# Reading the interface of a transpeptidase minibinder

The target, a murein L,D-transpeptidase catalytic domain family protein from Gammaproteobacteria, has this sequence: MILKKITSLLLLASGLFVMTVHASPLNKDVNLQTELQQFSGQAPGLNPKVLKLGLEAYNKARKEGLDKQQILTIVDYTKPSTEKRLWVFDLNNRSVLFNEYVAHGKNSGGNYATSFSDRSGSLESSLGVFLTESVYQGKHGTSLKLKGLEKGFNDKAEVRDIVIHRANYATAQFAHKHGRLGRSWGCFAVSPAVADSLIHSIKNRTLLFAYYPDKAWLSQSHFLS

The starting minibinder has 63 residues: MKYDGMITDEDEAVFNFLDRKGEDFSDEKIQKKALKEVKKIMKEKGLKTYPDFMHWLEKEYYP

Backbone model:
Amino acid sequence: MILKKITSLLLLASGLFVMTVHASPLNKDVNLQTELQQFSGQAPGLNPKVLKLGLEAYNKARKEGLDKQQILTIVDYTKPSTEKRLWVFDLNNRSVLFNEYVAHGKNSGGNYATSFSDRSGSLESSLGVFLTESVYQGKHGTSLKLKGLEKGFNDKAEVRDIVIHRANYATAQFAHKHGRLGRSWGCFAVSPAVADSLIHSIKNRTLLFAYYPDKAWLSQSHFLS
Amino acid sequence: MKYDGMITDEDEAVFNFLDRKGEDFSDEKIQKKALKEVKKIMKEKGLKTYPDFMHWLEKEYYP
Repeated sequence: MILKKITSLLLLASGLFVMTVHASPLNKDVNLQTELQQFSGQAPGLNPKVLKLGLEAYNKARKEGLDKQQILTIVDYTKPSTEKRLWVFDLNNRSVLFNEYVAHGKNSGGNYATSFSDRSGSLESSLGVFLTESVYQGKHGTSLKLKGLEKGFNDKAEVRDIVIHRANYATAQFAHKHGRLGRSWGCFAVSPAVADSLIHSIKNRTLLFAYYPDKAWLSQSHFLS
Repeated sequence: MKYDGMITDEDEAVFNFLDRKGEDFSDEKIQKKALKEVKKIMKEKGLKTYPDFMHWLEKEYYP
């Protein structure tokens, strides 16, 4: 702090320098508070508690060397499909890149997703930390492969073909007309207008955090401890 | 009162089918034509329910 320099200037600058060095090591709670402060104003529709959990999960994954880019996607399933409930954060530049609608799986619920599964054939969305992989052209067009990192909660994502893809039923217009978005097989379906740019921004080993306050997941997740 | 958020399995099968074909959902004539196509496919493939159709649509259908 400049005021600390002035206070110590009469004797020597070394006293102020020592105080600066002792403040260099930050614990994760201080860093997390800084990140929460930076992002809370840019993501007013995201519950700060969900943002905090997503950032904690990201920090753990980063420490373990799982991600390759400082980008975090958060899907908040506590919100209805009629609201924007997907955010993409650039953690390096401290900005929000996207805030979008996202559809959930048919058997997860109607306007609200309230039931989740890792099981093949469930038609449900799944929760937890995913790692993005490669882009491909599939039956839904441009699609982004996901690897689930949480055994019993989303680790079947690859064999279930859970991806991010476009859908005409994942738009504000559809939600307005029908009172909810359409539903996928468990994939993260986003509007055609945003799909290409969103997918290319988050591809190749970035984290996606799909949140619901599921008691078993909250208590057992490696990334939330 | 247009729509109260009550989308049936039949409606959803039609919407998913039209989405895969890249077609507009807004025209009721398009929806009715698509439903006939969905039912024809269900009969031909031995699919008994609209969830069975949507399973087939996800796994087997390429427009």

The site is mostly loops, with many basic and aromatic side chains. The binder's first helix sets D9 and E12 against a positive cluster formed by the target's K106, R180 and R183. Binder I7 and F15 rest on target F174 and H178, while the third helix covers target W185. Throughout, residues numbered above 100 belong to the target, and the rest to the binder.

All structures and binding effects here are computed predictions, not laboratory measurements.

## Y3Q + F25M

What happens when two loop aromatics become glutamine and methionine? The candidate is predicted to bind far better than the start, so both mutations carry forward.

Flexible M25 lies against target N168, Y169 and F174, as the phenylalanine did. Y3 only grazed H178, and Q3 has no lasting partner. These contacts do not explain the gain, and neither mutation can take sole credit.

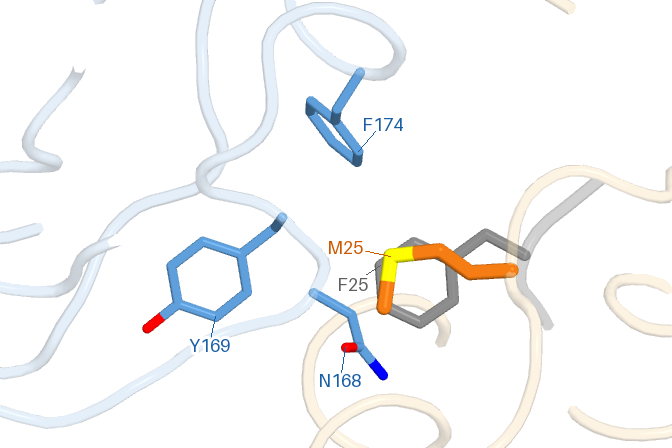
F25M beside target N168, Y169 and F174, with the old side chain gray, the new one orange and target residues blue. Dashes in these pictures mark polar contacts in a single prediction; the description keeps to bonds found in a majority of the models.

## K21L + E58M

Do hydrophobic replacements suit two charged positions in the first and third helices? Predicted binding is worse than for the best design so far.

Position 21 makes no steady contact either way. M58 keeps the backbone hydrogen bond to target K139 and still touches W185, but loses glutamate's hydrogen bond to H140. That may be the cost, along with binder R20 losing its bond to the K139 backbone.

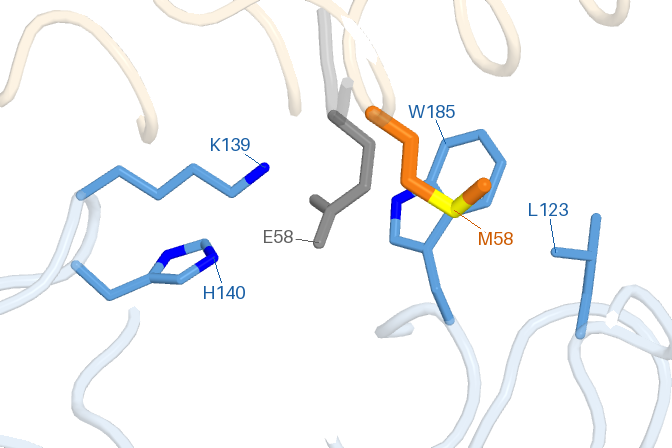
E58M among target L123, K139, H140 and W185.

## I7Y + M54F

How do aromatic rings fare at loop position 7 and in the third helix? This pair is predicted to bind far worse.

Y7 retains isoleucine's contacts with target F174, H178 and R180 and adds a hydrogen bond to H178. F54, like methionine, meets K106 and W185. The contacts offer no clear cause, though rigid rings may fit less comfortably.

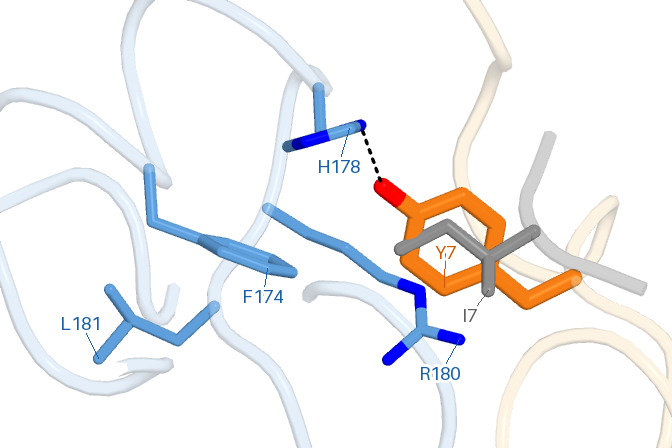
I7Y with target F174, H178, R180 and L181.

## I7V

And if the same loop isoleucine shrinks to valine? The model predicts worse binding.

One carbon smaller, V7 still reaches target H178 and R180 but no longer F174. Binder D19 also loses a salt bridge to R166. This lone mutation suggests that isoleucine's extra reach helps cover the aromatic patch.

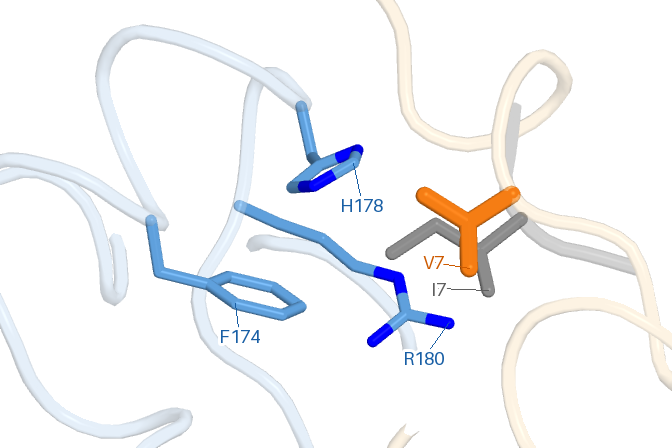
I7V against target F174, H178 and R180.

## R20W + K59R

What follows from tryptophan in the first helix and arginine in the third? Binding is predicted to be far worse.

R20 had rested against target K139 and hydrogen-bonded to its backbone, while K59 only brushed it. The candidate cannot be placed reliably, so its contacts are unknown. R20W is the more drastic change, but its effect is not isolated.

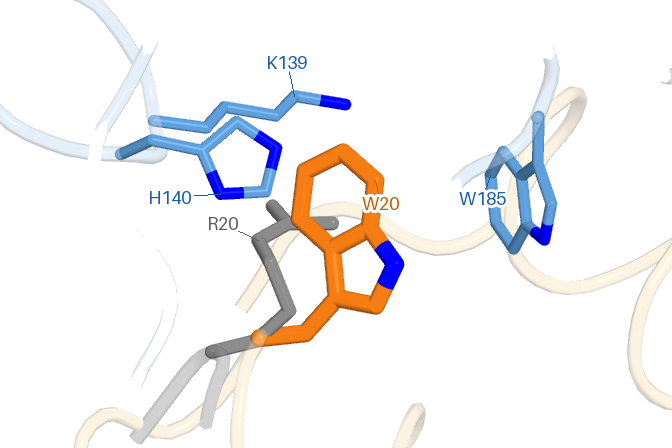
R20W near target K139, H140 and W185.

## R20E + E23H

Suppose position 20 reverses its charge while loop position 23 becomes histidine: what then? The candidate is predicted to bind far worse.

E20 forms a salt bridge with target K139 and a hydrogen bond with H140, and the H23 backbone bonds to N168, which E23 hardly reached. However, R20's bond to the K139 backbone disappears, as does E58's to H140. Attractive new pairings may be displacing more useful ones.

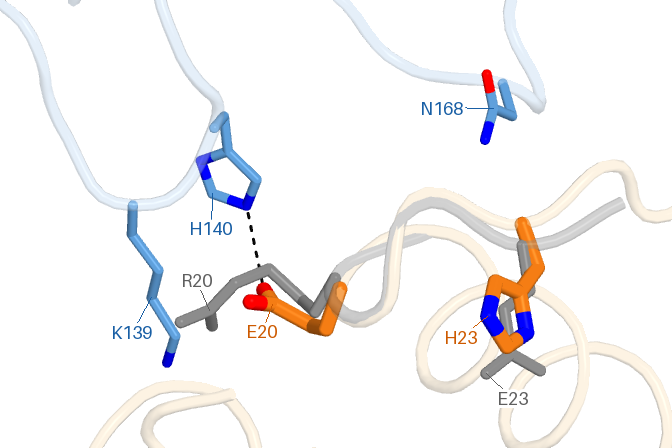
R20E and E23H with target K139, H140 and N168.

## E12H + F15W

How does the first helix take a histidine and a tryptophan? Far worse binding is predicted, with no dependable placement on the target.

E12 had formed salt bridges with target K106, R180 and R183, and F15 had leaned on F174 and H178. A mostly neutral histidine is probably a poor substitute for the acid, and the larger ring may add crowding.

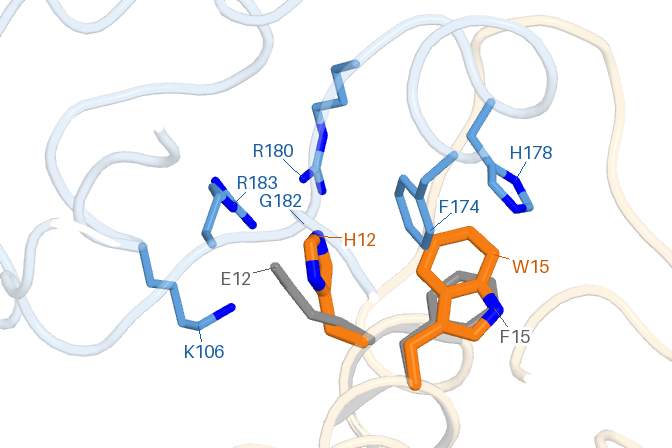
E12H and F15W laid onto the earlier design's pose, by target K106, F174, H178, R180 and R183.

## Q3Y + E58M

What if tyrosine returns to loop position 3 alongside methionine at 58? This combination is predicted to bind far worse.

Q3 had no steady partner, whereas E58 engaged target K139, H140 and W185. The new binding geometry is uncertain. Since E58M does less harm when paired with K21L, tyrosine at 3 may carry a penalty of its own.

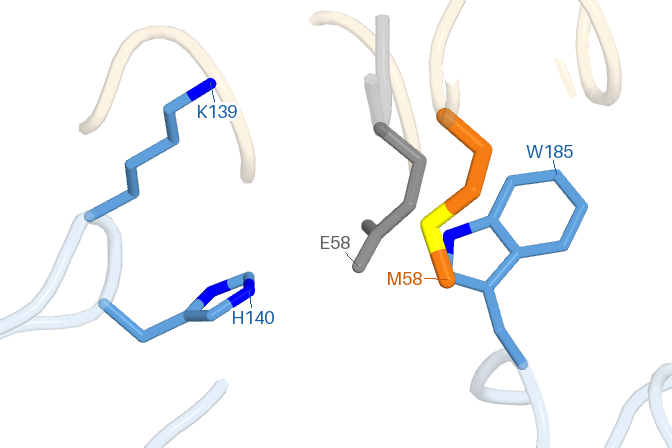
E58M near target K139, H140 and W185.

## I7W + M54E

Does tryptophan in the loop combine well with an acid in the third helix? The prediction is for far worse binding.

W7 keeps isoleucine's partners. E54 gains a salt bridge to target K106 but gives up methionine's packing there and on W185, while binder E12 loses its own bridge to K106. Lost nonpolar contact or excess bulk at 7 could be responsible.

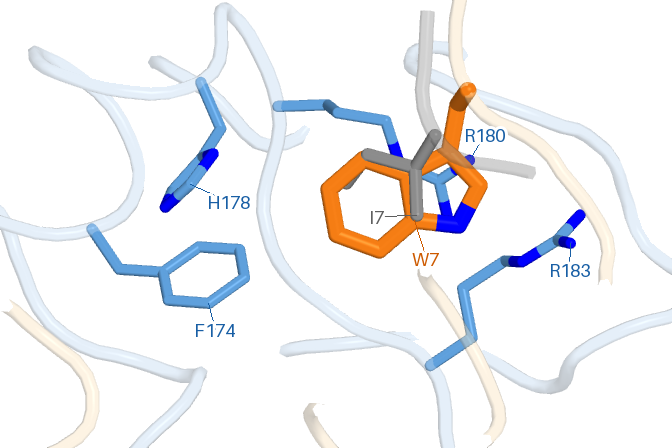
I7W beside target F174, H178, R180 and R183.

## M6E + S26F

What do a glutamate and a phenylalanine do in the binder's loops? They are predicted to improve binding, and join Y3Q + F25M in the best design so far.

Position 6 has no steady target contact before or after. S26 offered a backbone hydrogen bond to target K177, whereas F26 nestles against Q173, F174 and K177. Covering this helical surface plausibly explains the gain, although M6E may contribute.

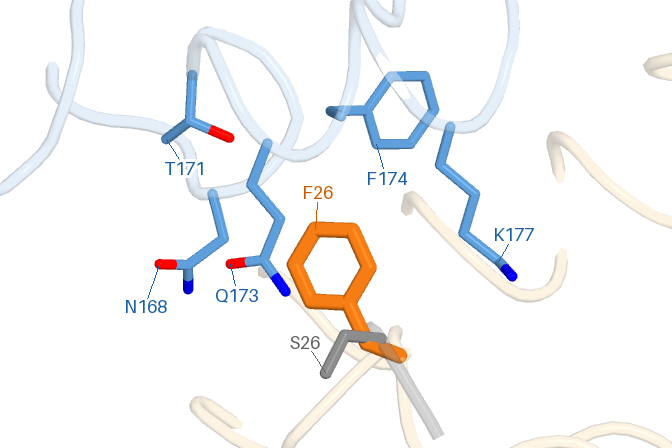
S26F with target N168, T171, Q173, F174 and K177.

## Q3R

Does a positive charge at loop position 3 matter? Predicted binding is about the same, and Q3 stays.

In the best design so far, glutamine only skims target R183, and arginine finds no lasting partner. Both polar side chains seem tolerable at this edge.

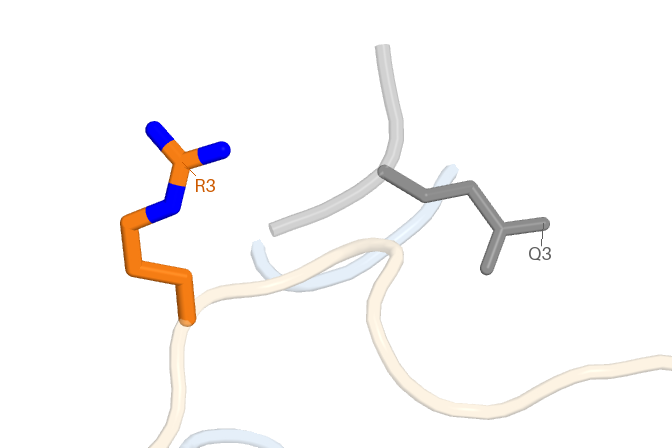
Q3R, with the old binder laid onto the new pose and no target residue close enough to draw.

## P51D

What comes of replacing a third-helix proline with aspartate? The candidate is predicted to bind better and becomes the best design so far.

Proline had no steady contact. D51 forms a salt bridge with target K106, hydrogen-bonds to N107 and touches L123. Meanwhile, binder E12 lets go of K106, and both E12 and N16 gain bonds to the R183 backbone. The new acid may free E12 to settle against R183.

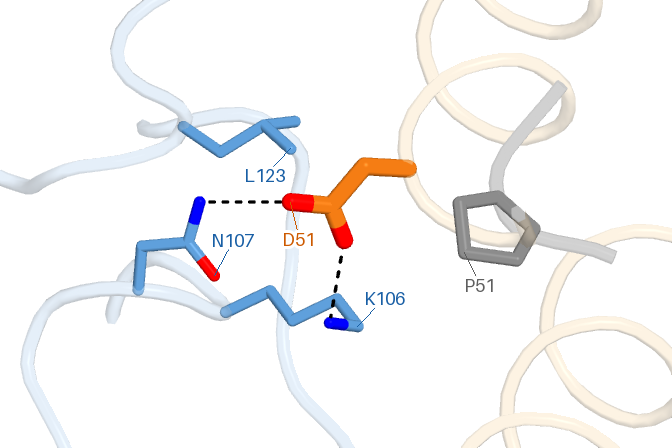
P51D beside target K106, N107 and L123.

## N16Q + D51K

How about a longer amide in the first helix and lysine at 51? Together they are predicted to bind worse.

Q16 preserves the hydrogen bond to the backbone of target R183. K51 lies against K106 but loses aspartate's salt bridge and its contacts with N107 and L123. Placing like charges together is the likelier problem.

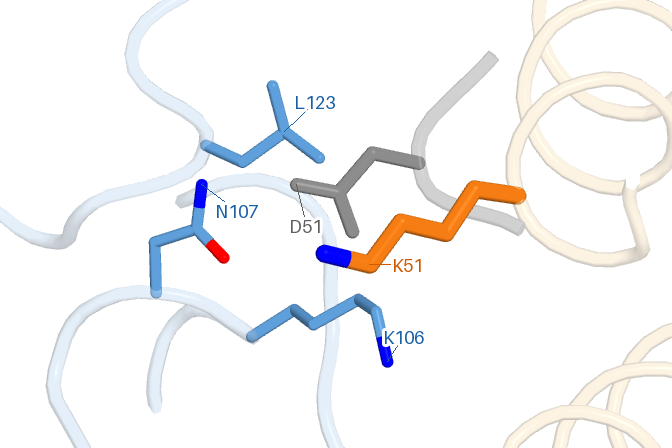
D51K beside target K106, N107 and L123.

## E12D + D51L

Where does a shorter acid at 12 lead, with leucine at 51? It leads to far worse predicted binding.

D12 bridges to target K106, R180 and R183, yet lacks glutamate's packing against R183 and the bond to its backbone. L51 touches K106 and L123 but cannot supply aspartate's polar bonds. Both length at 12 and charge at 51 may matter.

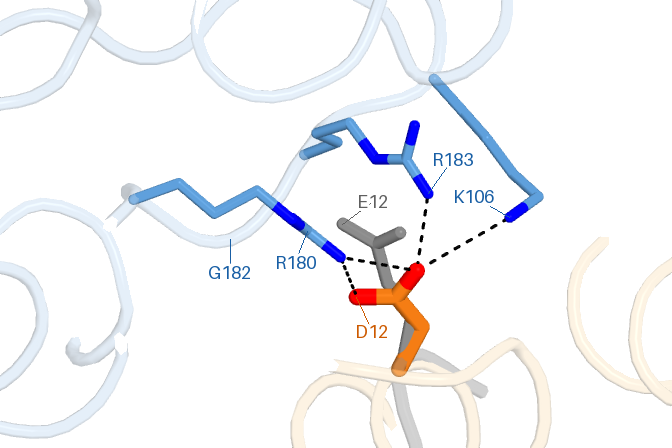
E12D among target K106, R180, G182 and R183.

## R20S + E58M

What if a small serine at 20 accompanies methionine at 58? This candidate is predicted to bind worse.

S20 scarcely reaches target K139 and H140, which arginine lay against. M58 stays on W185 without glutamate's hydrogen bonds to K139 and H140, and binder H55 loses hold of W185. New contacts from binder Y61 and Y62 apparently do not compensate.

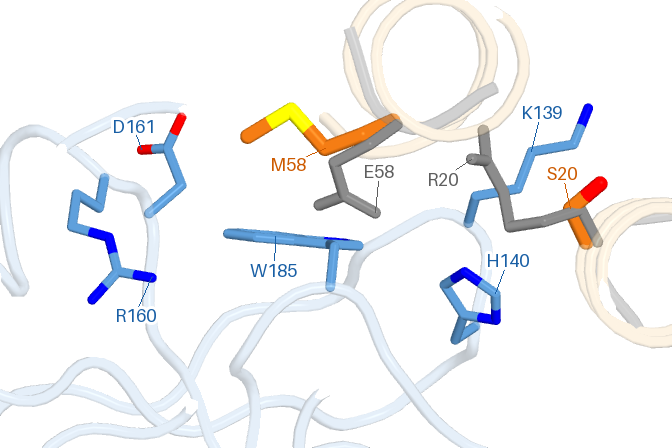
E58M and R20S with target K139, H140, R160, D161 and W185.

## D19Y + F26W

How do larger aromatics fare at helix position 19 and loop position 26? The model predicts far worse binding and gives no trustworthy arrangement of the complex.

D19 had a salt bridge to target R166, hydrogen bonds to N168 and contact with A167 and Y169. Tyrosine removes that charge, and tryptophan may overfill F26's place by Q173, F174 and K177. Their effects cannot be separated.

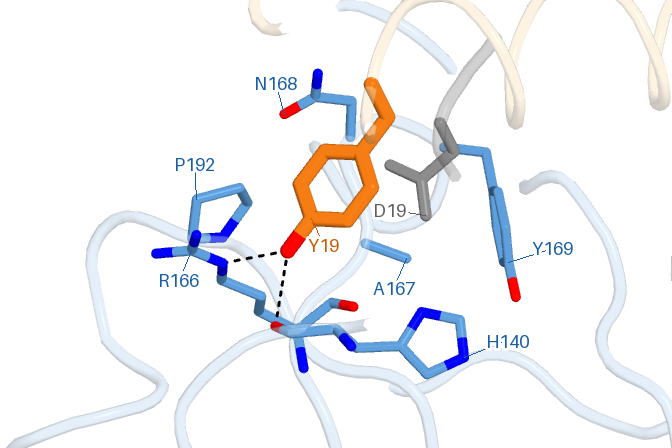
D19Y near target R166, A167, N168 and Y169.

## What this target wants from a binder

The best design overall carries Y3Q + M6E + F25M + S26F + P51D and is predicted to bind far better than the start, with a confidently modelled interface.

Its sequence is: MKQDGEITDEDEAVFNFLDRKGEDMFDEKIQKKALKEVKKIMKEKGLKTYDDFMHWLEKEYYP

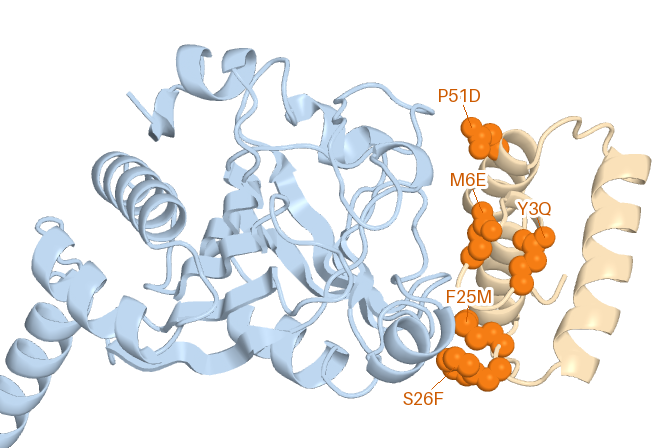
The whole final complex, with the target pale blue, the binder pale orange and side chains that differ from the start as orange spheres.

The predictions favor well-placed acids facing the target's basic residues: D9 and D51 at K106, the longer E12 at R180 and R183, and D19 at R166. Around target F174, they favor a hydrophobic cover of I7, F15, M25 and F26. At target K139 and H140, they favor the hydrogen bonds of R20 and E58, with H55 and K59 alongside on W185 and M54 against K106. Peripheral position 3 accepts glutamine or arginine.

The predictions argue against shortening I7 to valine. More tentatively, because these mutations come in pairs, they also disfavor bulkier rings at 3, 7, 15, 19, 20 or 54, glutamate at 20 or 54, and replacing the acids at 12, 51 or 58. An extra salt bridge is not enough on its own, so weigh each new contact against those it displaces.